The target is a toxin-antitoxin protein from the Patescibacteria group, and the sequence shown may be only one domain of it.

Target: MKDFHDWNKKKIEIDGFIEFQHPKEGEIWWCRLGVNIGSEVYGKGKEYTRPVLIINSEGSENCICIPLSSKVKNTKYSCIIKTDDDKLHTALLFQVRSIDKRRLKEKVYDLNKGEYKKVKIVFDKLFKI

Starting binder, a 63-residue minibinder: HMSPLELLVELIQYAYERILYEYINENGGDGDDDDDDDEKIEELVQKDMKKMKKIVKKILKSQ

Here is the predicted structure of the unmutated complex.
Amino acid sequence: MKDFHDWNKKKIEIDGFIEFQHPKEGEIWWCRLGVNIGSEVYGKGKEYTRPVLIINSEGSENCICIPLSSKVKNTKYSCIIKTDDDKLHTALLFQVRSIDKRRLKEKVYDLNKGEYKKVKIVFDKLFKI
Amino acid sequence: HMSPLELLVELIQYAYERILYEYINENGGDGDDDDDDDEKIEELVQKDMKKMKKIVKKILKSQ
């Protein structure tokens, strides 16, 4: 069962952070997504984290990121990527989020430039205004 | 201060949550595991994409 009460306490702690992380496009970070409704992507473990790919970091306090899943799915709205550990992940494009940079815990690594370009091409096709 | 992409992302998050809620209510609300219904929900969000982009454009023009 999801522990929304404990996650609410963690959110209060995160909101109290004074310093913001400084992610760059193409980086993968552990992100404190918390527990969420239904099939929405959620964070795992005691810190409620999930890896995310940074798509835009131009904002001083916010960034745009795409959650990653270890479940490999080939849909129109996802992109399969290979990470540095040679494992496959799925970038969940329609679960794209604008988040406060204080949700970012730590950098995992830089996504390979070719893999990032693959994601960006699909992302741009879907979200071009 | 919000960019066009930031505005669209917020609309997608809102649409995803709303469509997910309606989908669960119409299909028995089993509260299914993880990602089982994601593809159907994502197709419904995609159908609304043109409308969401139009809303973003209107918001930007009013600034």
């Amino acid at each position: 069962m999801k522990d929304f009460h404990d996650w609410n306490k963690k959110k209060i702690e995160i909101d109290g952070f004074i310093e913001f992380q400084h992610p760059k496009e193409g980086e993968i970070w552990w992100c404190r997504l918390g527990v969420n409704i239904g099939s929405e992507v959620y964070g795992k473990g005691k810190e409620y984290t999930r890896p995310v790919l940074i798509i835009n970091s131009e904002g001083s306090e916010n960034c745009i990121c795409i959650p990653l899943s270890s479940k490999v799915k080939n849909t129109k709205y996802s992109c399969i990527i290979k990470t540095d550990d040679d494992k496959l992940h799925t970038a969940l494009l329609f679960q794209v989020r604008s988040i406060d940079k204080r949700r970012l815990k730590e950098k995992v690594y830089d996504l390979n430039k070719g893999e990032y370009k693959k994601v960006k091409i699909v992302f741009d096709k879907l979200f071009k205004i | 201060h919000m960019s066009p992409l930031e505005l669209l992302v917020e609309l997608i998050q809102y649409a995803y949550e709303r469509i997910l809620y309606e989908y669960i209510n119409e299909n028995g609300g089993d509260g299914d595991d993880d990602d089982d219904d994601d593809e159907k929900i994502e197709e419904l969000v995609q159908k609304d994409m043109k409308k969401m982009k139009k809303i973003v454009k209107k918001i930007l023009k009013s600034q």

Every structure and every binding effect described here is computed, not measured, and any of them may be mistaken.

### Step 1: E42R with Q46I

Two mutations are made in the binder's helix 2. Glu42 and Gln46 both lie against the target's Tyr77 and Phe94. E42R swaps a negative side chain for a positive one, and Q46I swaps a polar side chain for a greasy one.

Against the target, the E42R/Q46I form is predicted to perform worse than the reference, which stays as it was. The model finds no clear placement for either new side chain. Loss of the acid at 42 may matter, since the target carries several lysines nearby, but the pair cannot be separated here.

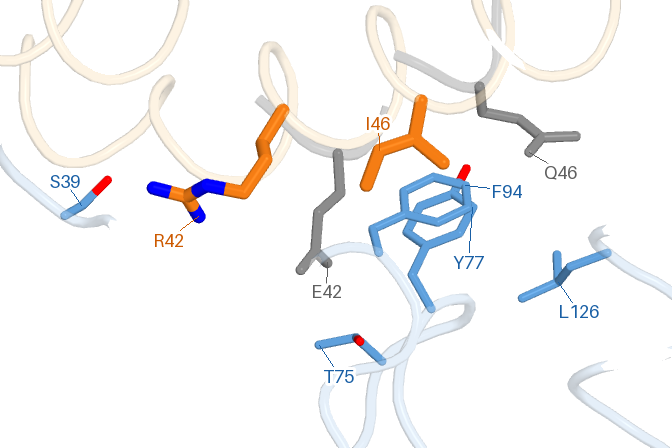
E42R and Q46I laid onto the earlier design's pose near the target's Ser39, Thr75, Tyr77, Phe94 and Leu126, with old side chains gray, new ones orange and target residues blue. Only one of the repeated predictions is pictured each time, with dashes for its possible hydrogen bonds; the text follows the consensus of the predictions, so the two can differ.

### Step 2: E42Y

Position 42 changes again, this time alone. The reference still has Glu42 in helix 2, resting on the target's Tyr77 and Phe94, and E42Y offers those two rings a third.

Variant E42Y: predicted affinity, loss. The reference keeps Glu42. No dependable contacts emerge for the new tyrosine. An extra aromatic ring apparently does not make up for the missing negative charge, and here no second mutation shares the blame.

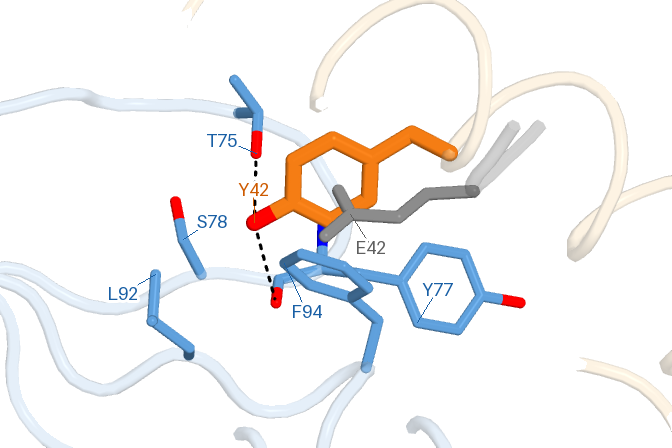
E42Y beside the target's Thr75, Tyr77, Ser78, Leu92 and Phe94.

### Step 3: K53Y

Lys53 sits further along helix 2. Its side chain hydrogen-bonds to the target's backbone at Leu126 and Lys128 and lies against Phe127. K53Y replaces this long, charged chain with an aromatic one.

What K53Y does to binding, by prediction, is weaken it, so Lys53 remains in the reference. The tyrosine has no settled position in the model. A likely reason is that tyrosine lacks the positive charge with which lysine meets backbone groups at this end of the target.

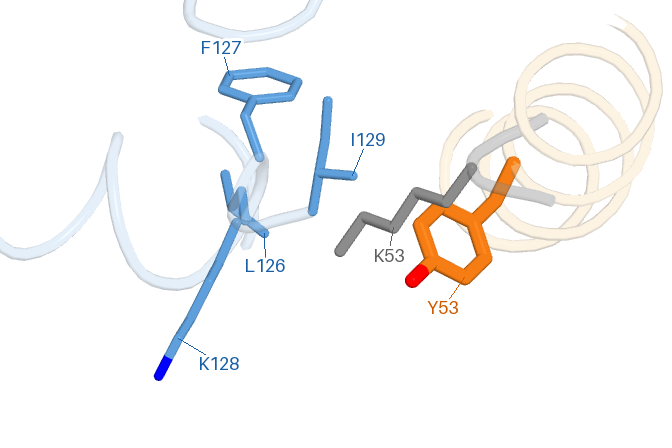
K53Y laid onto the earlier design's pose beside the target's Leu126, Phe127, Lys128 and Ile129.

### Step 4: V9I with D34E

Val9, in helix 1, packs against the target's Ile64, Val96, Arg97 and Ser98. V9I makes it slightly larger. D34E lengthens an acid in the loop between the helices, where Asp34 has no steady contact with the target.

My guess is that V9I with D34E weakens binding; the reference is unchanged. Neither new side chain is placed with confidence. The bulkier isoleucine may fit poorly where valine is already surrounded, though the loop mutation came with it and its share is unknown.

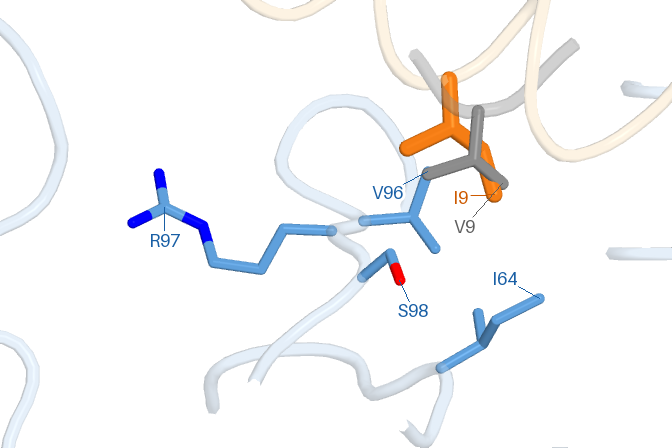
V9I beside the target's Ile64, Val96, Arg97 and Ser98.

### Step 5: D33E with Q46H

D33E lengthens another loop acid, Asp33, which has no steady contact with the target. Q46H returns to helix 2, where Gln46 lies over the target's Tyr77 and Phe94.

Should D33E and Q46H be adopted, the target is expected to be held more tightly. Both are carried forward. His46 still covers Tyr77 and Phe94 and now also hydrogen-bonds to Tyr77, as does the binder's neighboring Glu43. Glu33 gains no steady contact. Histidine can offer the target's rings both an aromatic face and a polar group, which probably suits this spot, although the pair was tested together.

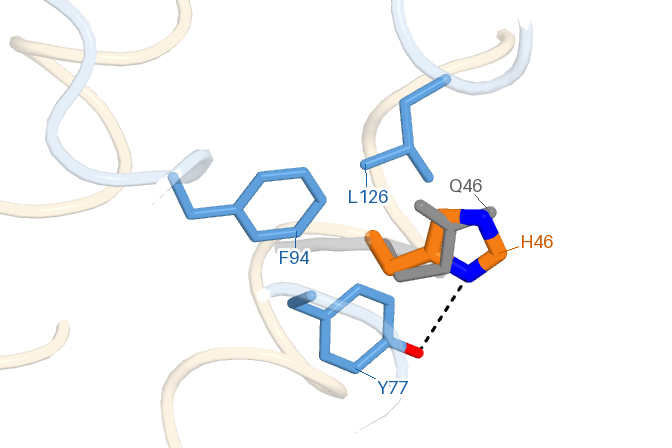
Q46H beside the target's Tyr77, Phe94 and Leu126.

### Step 6: P4A with Q13H

Both mutations fall in helix 1. Pro4 only grazes the target's Ile129. Gln13 packs on Arg97 and hydrogen-bonds to the backbone of Ser98.

Affinity annotation (P4A/Q13H), as predicted: improvement over the reference. Both mutations are kept. The contacts do not explain the gain: Ala4 grazes Ile129 just as proline did, while His13 touches Val96 and Arg97 only lightly and the hydrogen bond to Ser98 is gone.

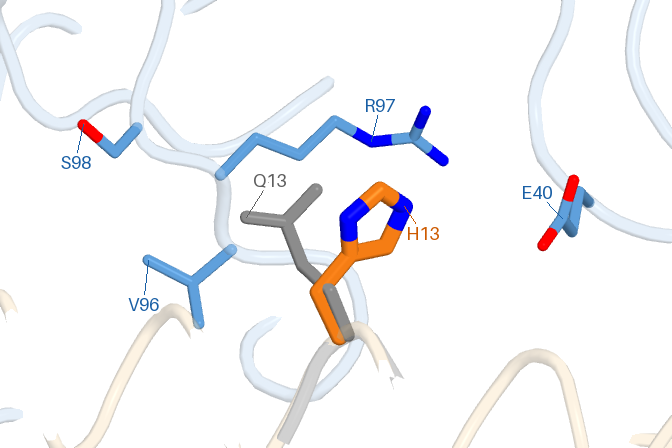
Q13H beside the target's Glu40, Val96, Arg97 and Ser98.

### Step 7: E43I with K53S

In helix 2, Glu43 forms a salt bridge with the target's Lys76 and hydrogen-bonds to Tyr77. Lys53 still reaches the backbone of Leu126 and Lys128. E43I removes a charge, and K53S leaves a short polar stub.

Against the target, the E43I/K53S form is predicted to perform far worse than the reference, which is retained. Neither replacement has a reliable position. Isoleucine cannot pair with a lysine, and serine has neither lysine's length nor its charge; which loss weighs more is not known.

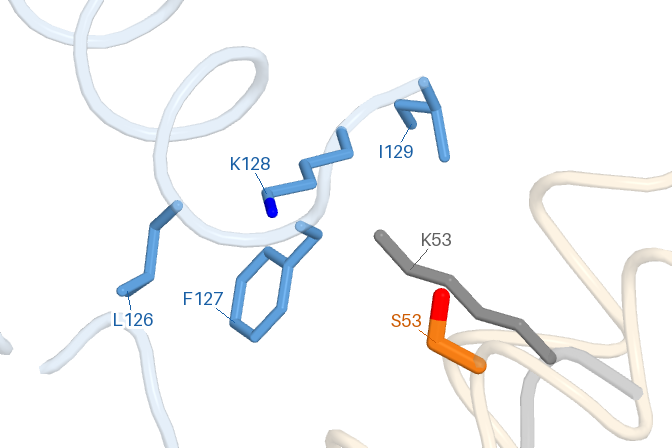
K53S beside the target's Leu126, Phe127, Lys128 and Ile129.

### Step 8: A4M with D35Q

A4M puts a long, greasy side chain at the start of helix 1, where Ala4 grazes the target's Ile129. D35Q removes the charge from Asp35, at the start of helix 2, which forms a salt bridge with the target's Lys71.

Variant A4M/D35Q: predicted affinity, loss. Ala4 and Asp35 stay. Yet contacts are added: Met4 packs on Ile129, the binder's Met49 on Leu126, and Gln35 on Lys71 and Lys73. What disappears is the salt bridge, and that may outweigh the extra packing.

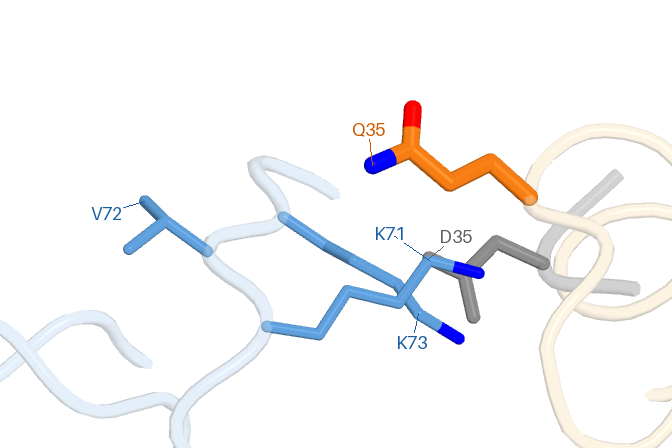
D35Q beside the target's Lys71, Val72 and Lys73.

### Step 9: E17H with I41Q

Glu17, in helix 1, lies close to the target's Glu40, an apparently unfavorable pairing of like charges. Ile41, in helix 2, brushes the target's Ser39. E17H removes the negative charge, and I41Q makes a greasy position polar.

What E17H with I41Q does to binding, by prediction, is weaken it severely, and the reference stands. The model gives neither side chain a firm position. Glu17 may be worth more than its repulsion suggests, as the target's Arg97 is also in this region, but Ile41 could equally be the cause.

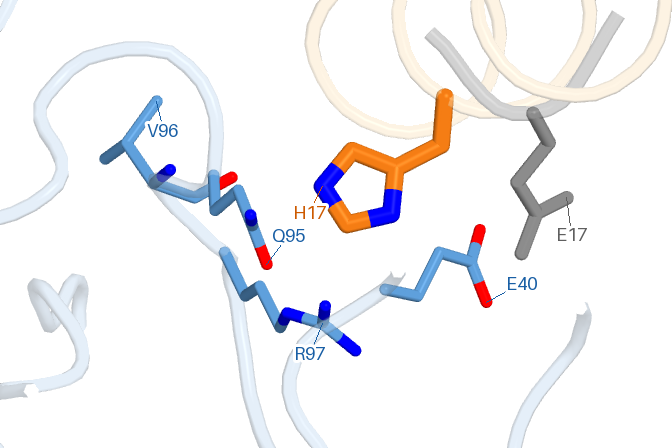
E17H laid onto the earlier design's pose near the target's Glu40, Gln95, Val96 and Arg97.

### Step 10: L5F with V9E

Leu5 and Val9 are both in helix 1. Leu5 packs on the target's Ile64 and Phe123, and Val9 on Ile64, Val96 and Arg97. L5F enlarges the first, and V9E gives the second a charge.

My guess is that L5F with V9E weakens binding by a wide margin; neither is adopted. No trustworthy contacts appear for either. A charged group beside Ile64 and Val96 is a plausible culprit, since it would have to give up water to sit there.

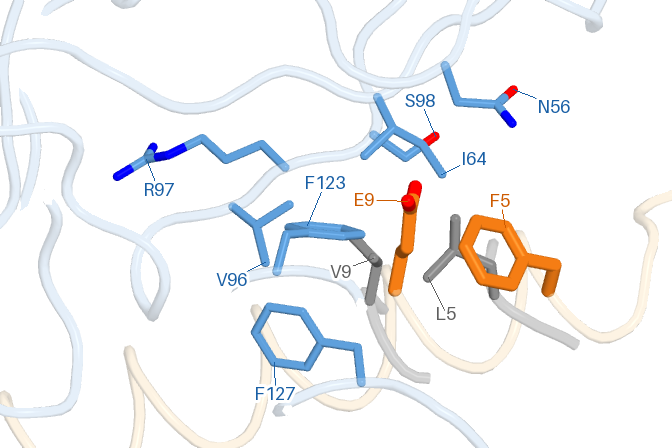
V9E and L5F laid onto the earlier design's pose near the target's Asn56, Ile64, Val96, Arg97, Ser98, Phe123 and Phe127.

### Step 11: H46F with S62A

His46 packs on the target's Tyr77 and Phe94. H46F keeps an aromatic ring there but makes it nonpolar. S62A lies near the end of helix 2, where Ser62 has no steady contact.

Should H46F and S62A be adopted, the target is expected to be held more weakly, so His46 and Ser62 stay. Phe46 in fact touches more, adding Phe127 to Tyr77 and Phe94, and the binder's Glu33 gains a salt bridge with Lys71. However, Glu43 loses its hydrogen bond to Tyr77. Polar contact with Tyr77 may count for more here than added greasy surface.

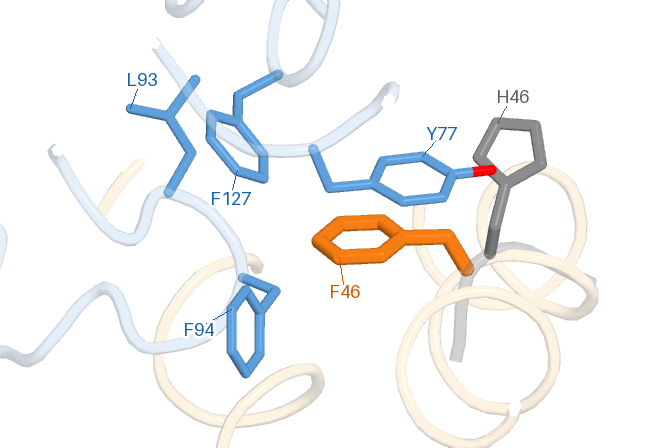
H46F beside the target's Tyr77, Leu93, Phe94 and Phe127.

### Step 12: Y16H with E42I

Tyr16, in helix 1, packs on the target's Glu40 and Gln95 and hydrogen-bonds to Gln95. Glu42, in helix 2, now hydrogen-bonds to Thr75 as well as covering Tyr77 and Phe94. Y16H exchanges one ring for a smaller one, and E42I replaces the acid with a hydrocarbon.

Affinity annotation (Y16H/E42I), as predicted: steep decline from the reference, which is kept. Neither residue is confidently placed. Isoleucine cannot hydrogen-bond to Thr75 through its side chain, which probably contributes, while the part played by Y16H stays open.

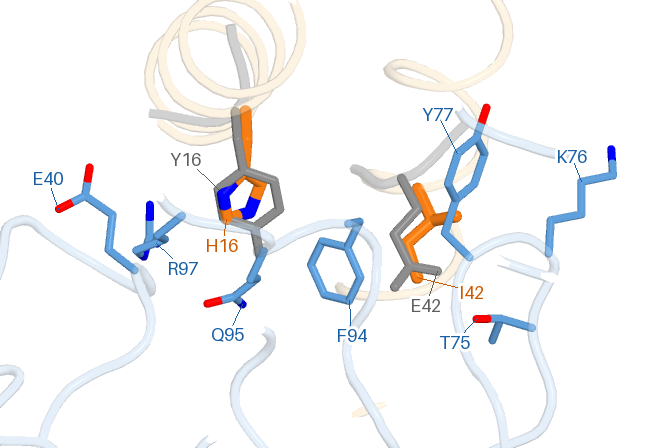
E42I and Y16H near the target's Glu40, Thr75, Lys76, Tyr77, Phe94, Gln95 and Arg97.

### Step 13: L20Q with D38L

Leu20, in helix 1, packs on the target's Glu40, and L20Q makes it polar. Asp38, in helix 2, forms a salt bridge with the target's Lys73, and D38L makes it greasy.

Against the target, the L20Q/D38L form is predicted to perform better than the reference. Both mutations are carried forward. Gln20 hydrogen-bonds to Ser39, through both its side chain and its backbone, and Leu38 lies along Lys73. A polar side chain probably suits Ser39 and Glu40 better than leucine does, though the two effects are not separated.

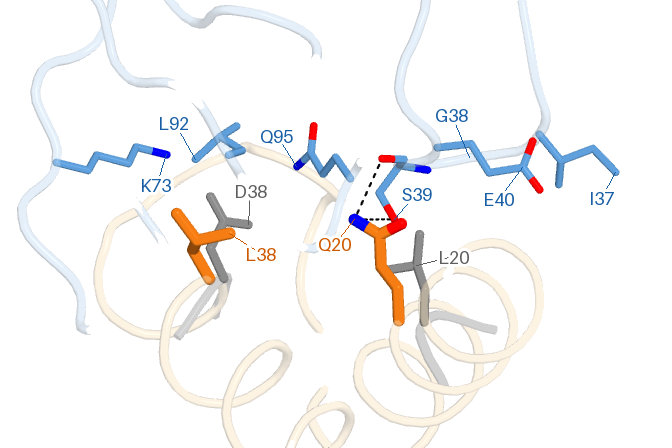
L20Q and D38L near the target's Ile37, Gly38, Ser39, Glu40, Lys73, Leu92 and Gln95.

### Step 14: L8W with Y16L

Leu8 packs on the target's Phe127 and Ile129. Tyr16 packs on Phe94 and Gln95 and hydrogen-bonds to Gln95. In helix 1, L8W brings in a much larger side chain, and Y16L removes a ring and its hydroxyl.

Variant L8W/Y16L: predicted affinity, large loss. Leu8 and Tyr16 remain. The model leaves both new side chains unresolved. Leucine cannot hydrogen-bond to Gln95, and tryptophan may be too bulky for leucine's place; either could be responsible.

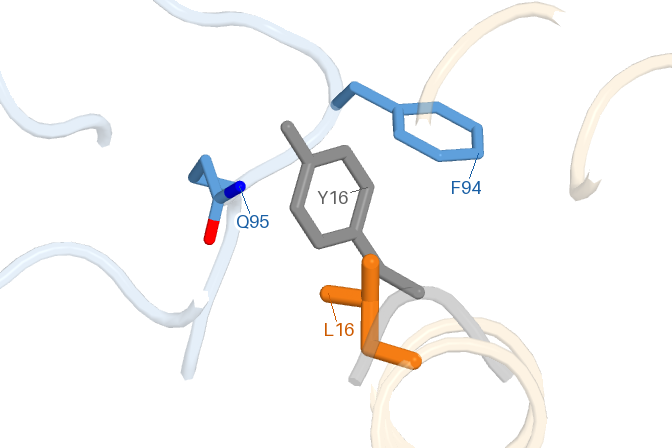
Y16L beside the target's Phe94 and Gln95.

### Step 15: I12A with I24M

Ile12, in helix 1, packs on the target's Phe94 and Phe127, and I12A cuts it down to a methyl group. Ile24, near the end of the same helix, only skims Ser39, and I24M gives it a longer, more flexible chain.

What I12A with I24M does to binding, by prediction, is weaken it; both isoleucines stay. Ala12 keeps Phe127 but loses Phe94, Met24 has no steady contact, and the binder's Met49 also comes away from Phe94. Gln20 loses its hydrogen bond to the backbone of Ser39. Reduced greasy contact around Phe94 is the likeliest reason.

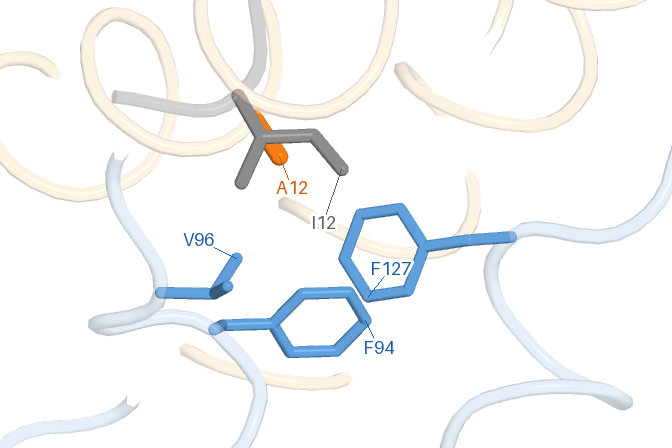
I12A beside the target's Phe94, Val96 and Phe127.

### Step 16: E6L with E42M

Glu6, in helix 1, hydrogen-bonds to the target's Asn62. Glu42 hydrogen-bonds to Thr75 and packs on Tyr77 and Phe94. E6L and E42M both replace an acid with a greasy side chain.

My guess is that E6L with E42M weakens binding greatly, and the reference keeps both acids. No clear pose supports either mutant residue. Each gives up a polar group that had a partner on the target, and the damage cannot be divided between them.

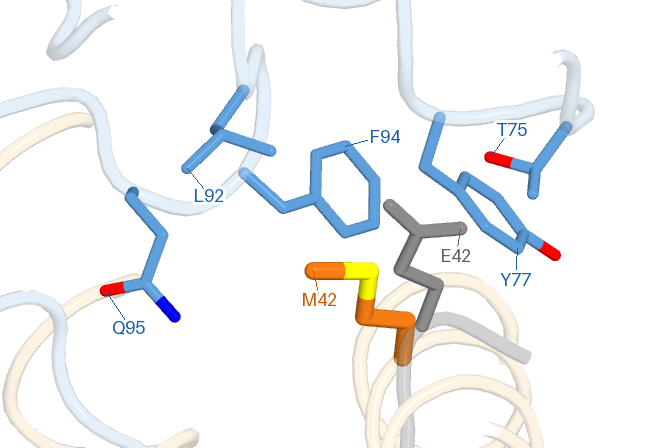
E42M near the target's Thr75, Tyr77, Leu92, Phe94 and Gln95.

### Step 17: V9T with E42Y

V9T replaces Val9, which packs on the target's Ile64, Val96 and Arg97, with a side chain of similar size that carries a hydroxyl. E42Y is tried again, now where Glu42 also hydrogen-bonds to Thr75.

Should V9T and E42Y be adopted, the target is expected to be held far more weakly. Val9 and Glu42 stay. Neither new residue has defined contacts. E42Y alone was already predicted to be harmful; the hydroxyl of Thr9, among greasy neighbors, may add to that.

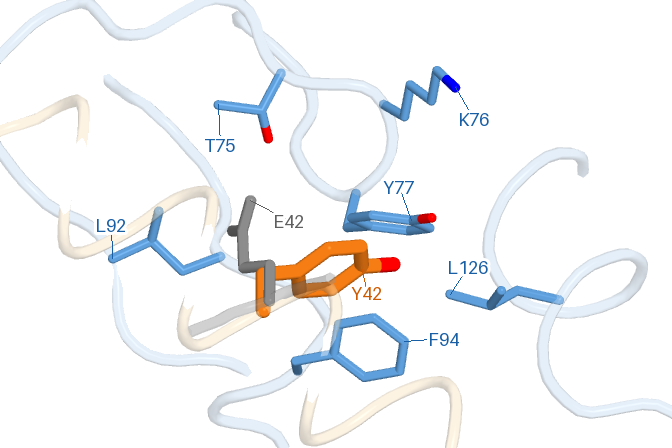
E42Y laid onto the earlier design's pose near the target's Thr75, Lys76, Tyr77, Leu92, Phe94 and Leu126.

### Step 18: H13K with K53T

His13, in helix 1, packs on the target's Arg97, and H13K puts a full positive charge beside it. In helix 2, K53T shortens Lys53, which hydrogen-bonds to the backbone of Leu126 and Lys128.

Affinity annotation (H13K/K53T), as predicted: steep decline from the reference, which is unchanged. Both replacements lack a convincing placement. Lysine would probably repel Arg97, and threonine lacks the reach and charge of Lys53, so both may contribute.

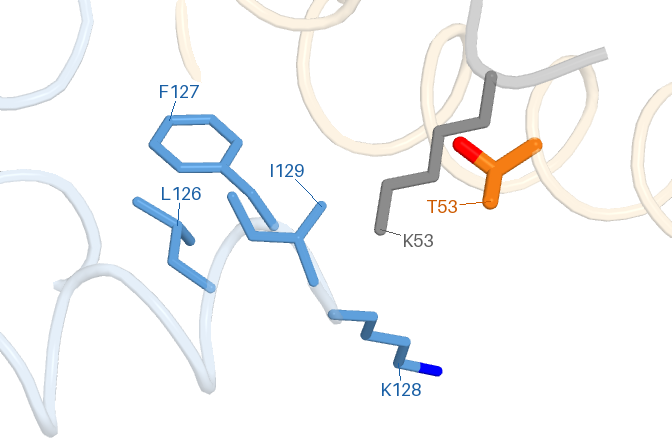
K53T beside the target's Leu126, Phe127, Lys128 and Ile129.

### Step 19: E10I

Glu10, in helix 1, has no steady contact with the target. E10I, made alone, replaces its charge with a greasy side chain.

Against the target, the E10I form is predicted to perform better than the reference, and the mutation is kept. Ile10 itself makes no steady contact either. Changes appear around it: the binder's Leu5 reaches Phe127, and Glu6 hydrogen-bonds to Ser98, while Gln20 loses its hydrogen bond to the backbone of Ser39. How Ile10 brings this about is not clear from the contacts.

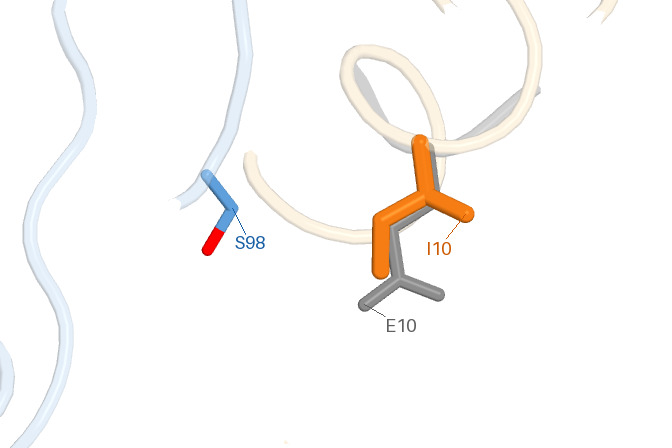
E10I near the target's Ser98.

### The resulting design

The reference after step 19 is the best design overall, predicted to bind far better than the starting one. It carries P4A, E10I, Q13H, L20Q, D33E, D38L and Q46H.

Final binder: HMSALELLVILIHYAYERIQYEYINENGGDGDEDDDDLEKIEELVHKDMKKMKKIVKKILKSQ

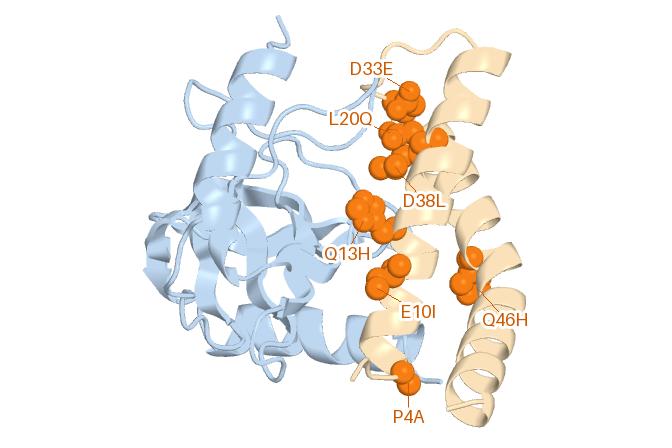
The whole final complex, with the target pale blue, the binder pale orange, and the side chains that differ from the start shown as orange spheres.

### What this target wants from a binder

The predictions favor a greasy core with precisely placed polar groups around it. In helix 1, Leu5, Leu8, Val9 and Ile12 cover the target's Ile64, Val96, Phe94, Phe123 and Phe127. Position 9 appears to want valine itself: isoleucine, glutamate and threonine all accompanied losses, though never alone. Trimming Ile12 also looks unwise.

Two positions have the clearest support, because each was also tested by itself. Position 42 favors glutamate, near Thr75, Tyr77 and Phe94; arginine, tyrosine, isoleucine and methionine all went with weaker predicted binding. Position 53 favors lysine, whose side chain reaches the backbone of Leu126 and Lys128; tyrosine, serine and threonine did not replace it.

Other preferences are less certain, as the mutations came in pairs. Tyr16 suits Gln95, and histidine at 46 suits Tyr77 and Phe94 better than isoleucine or phenylalanine seems to. Near the target's Lys71, Lys73 and Lys76, acids such as Asp32, Asp35 and Glu43 look useful, yet D38L was part of a gain, so not every acid there is essential. Next to Arg97, an added positive charge is best avoided.

Finally, E10I, tested alone, shows that a residue without steady contact can still matter, and steps 8 and 11 show that more contact does not guarantee tighter predicted binding.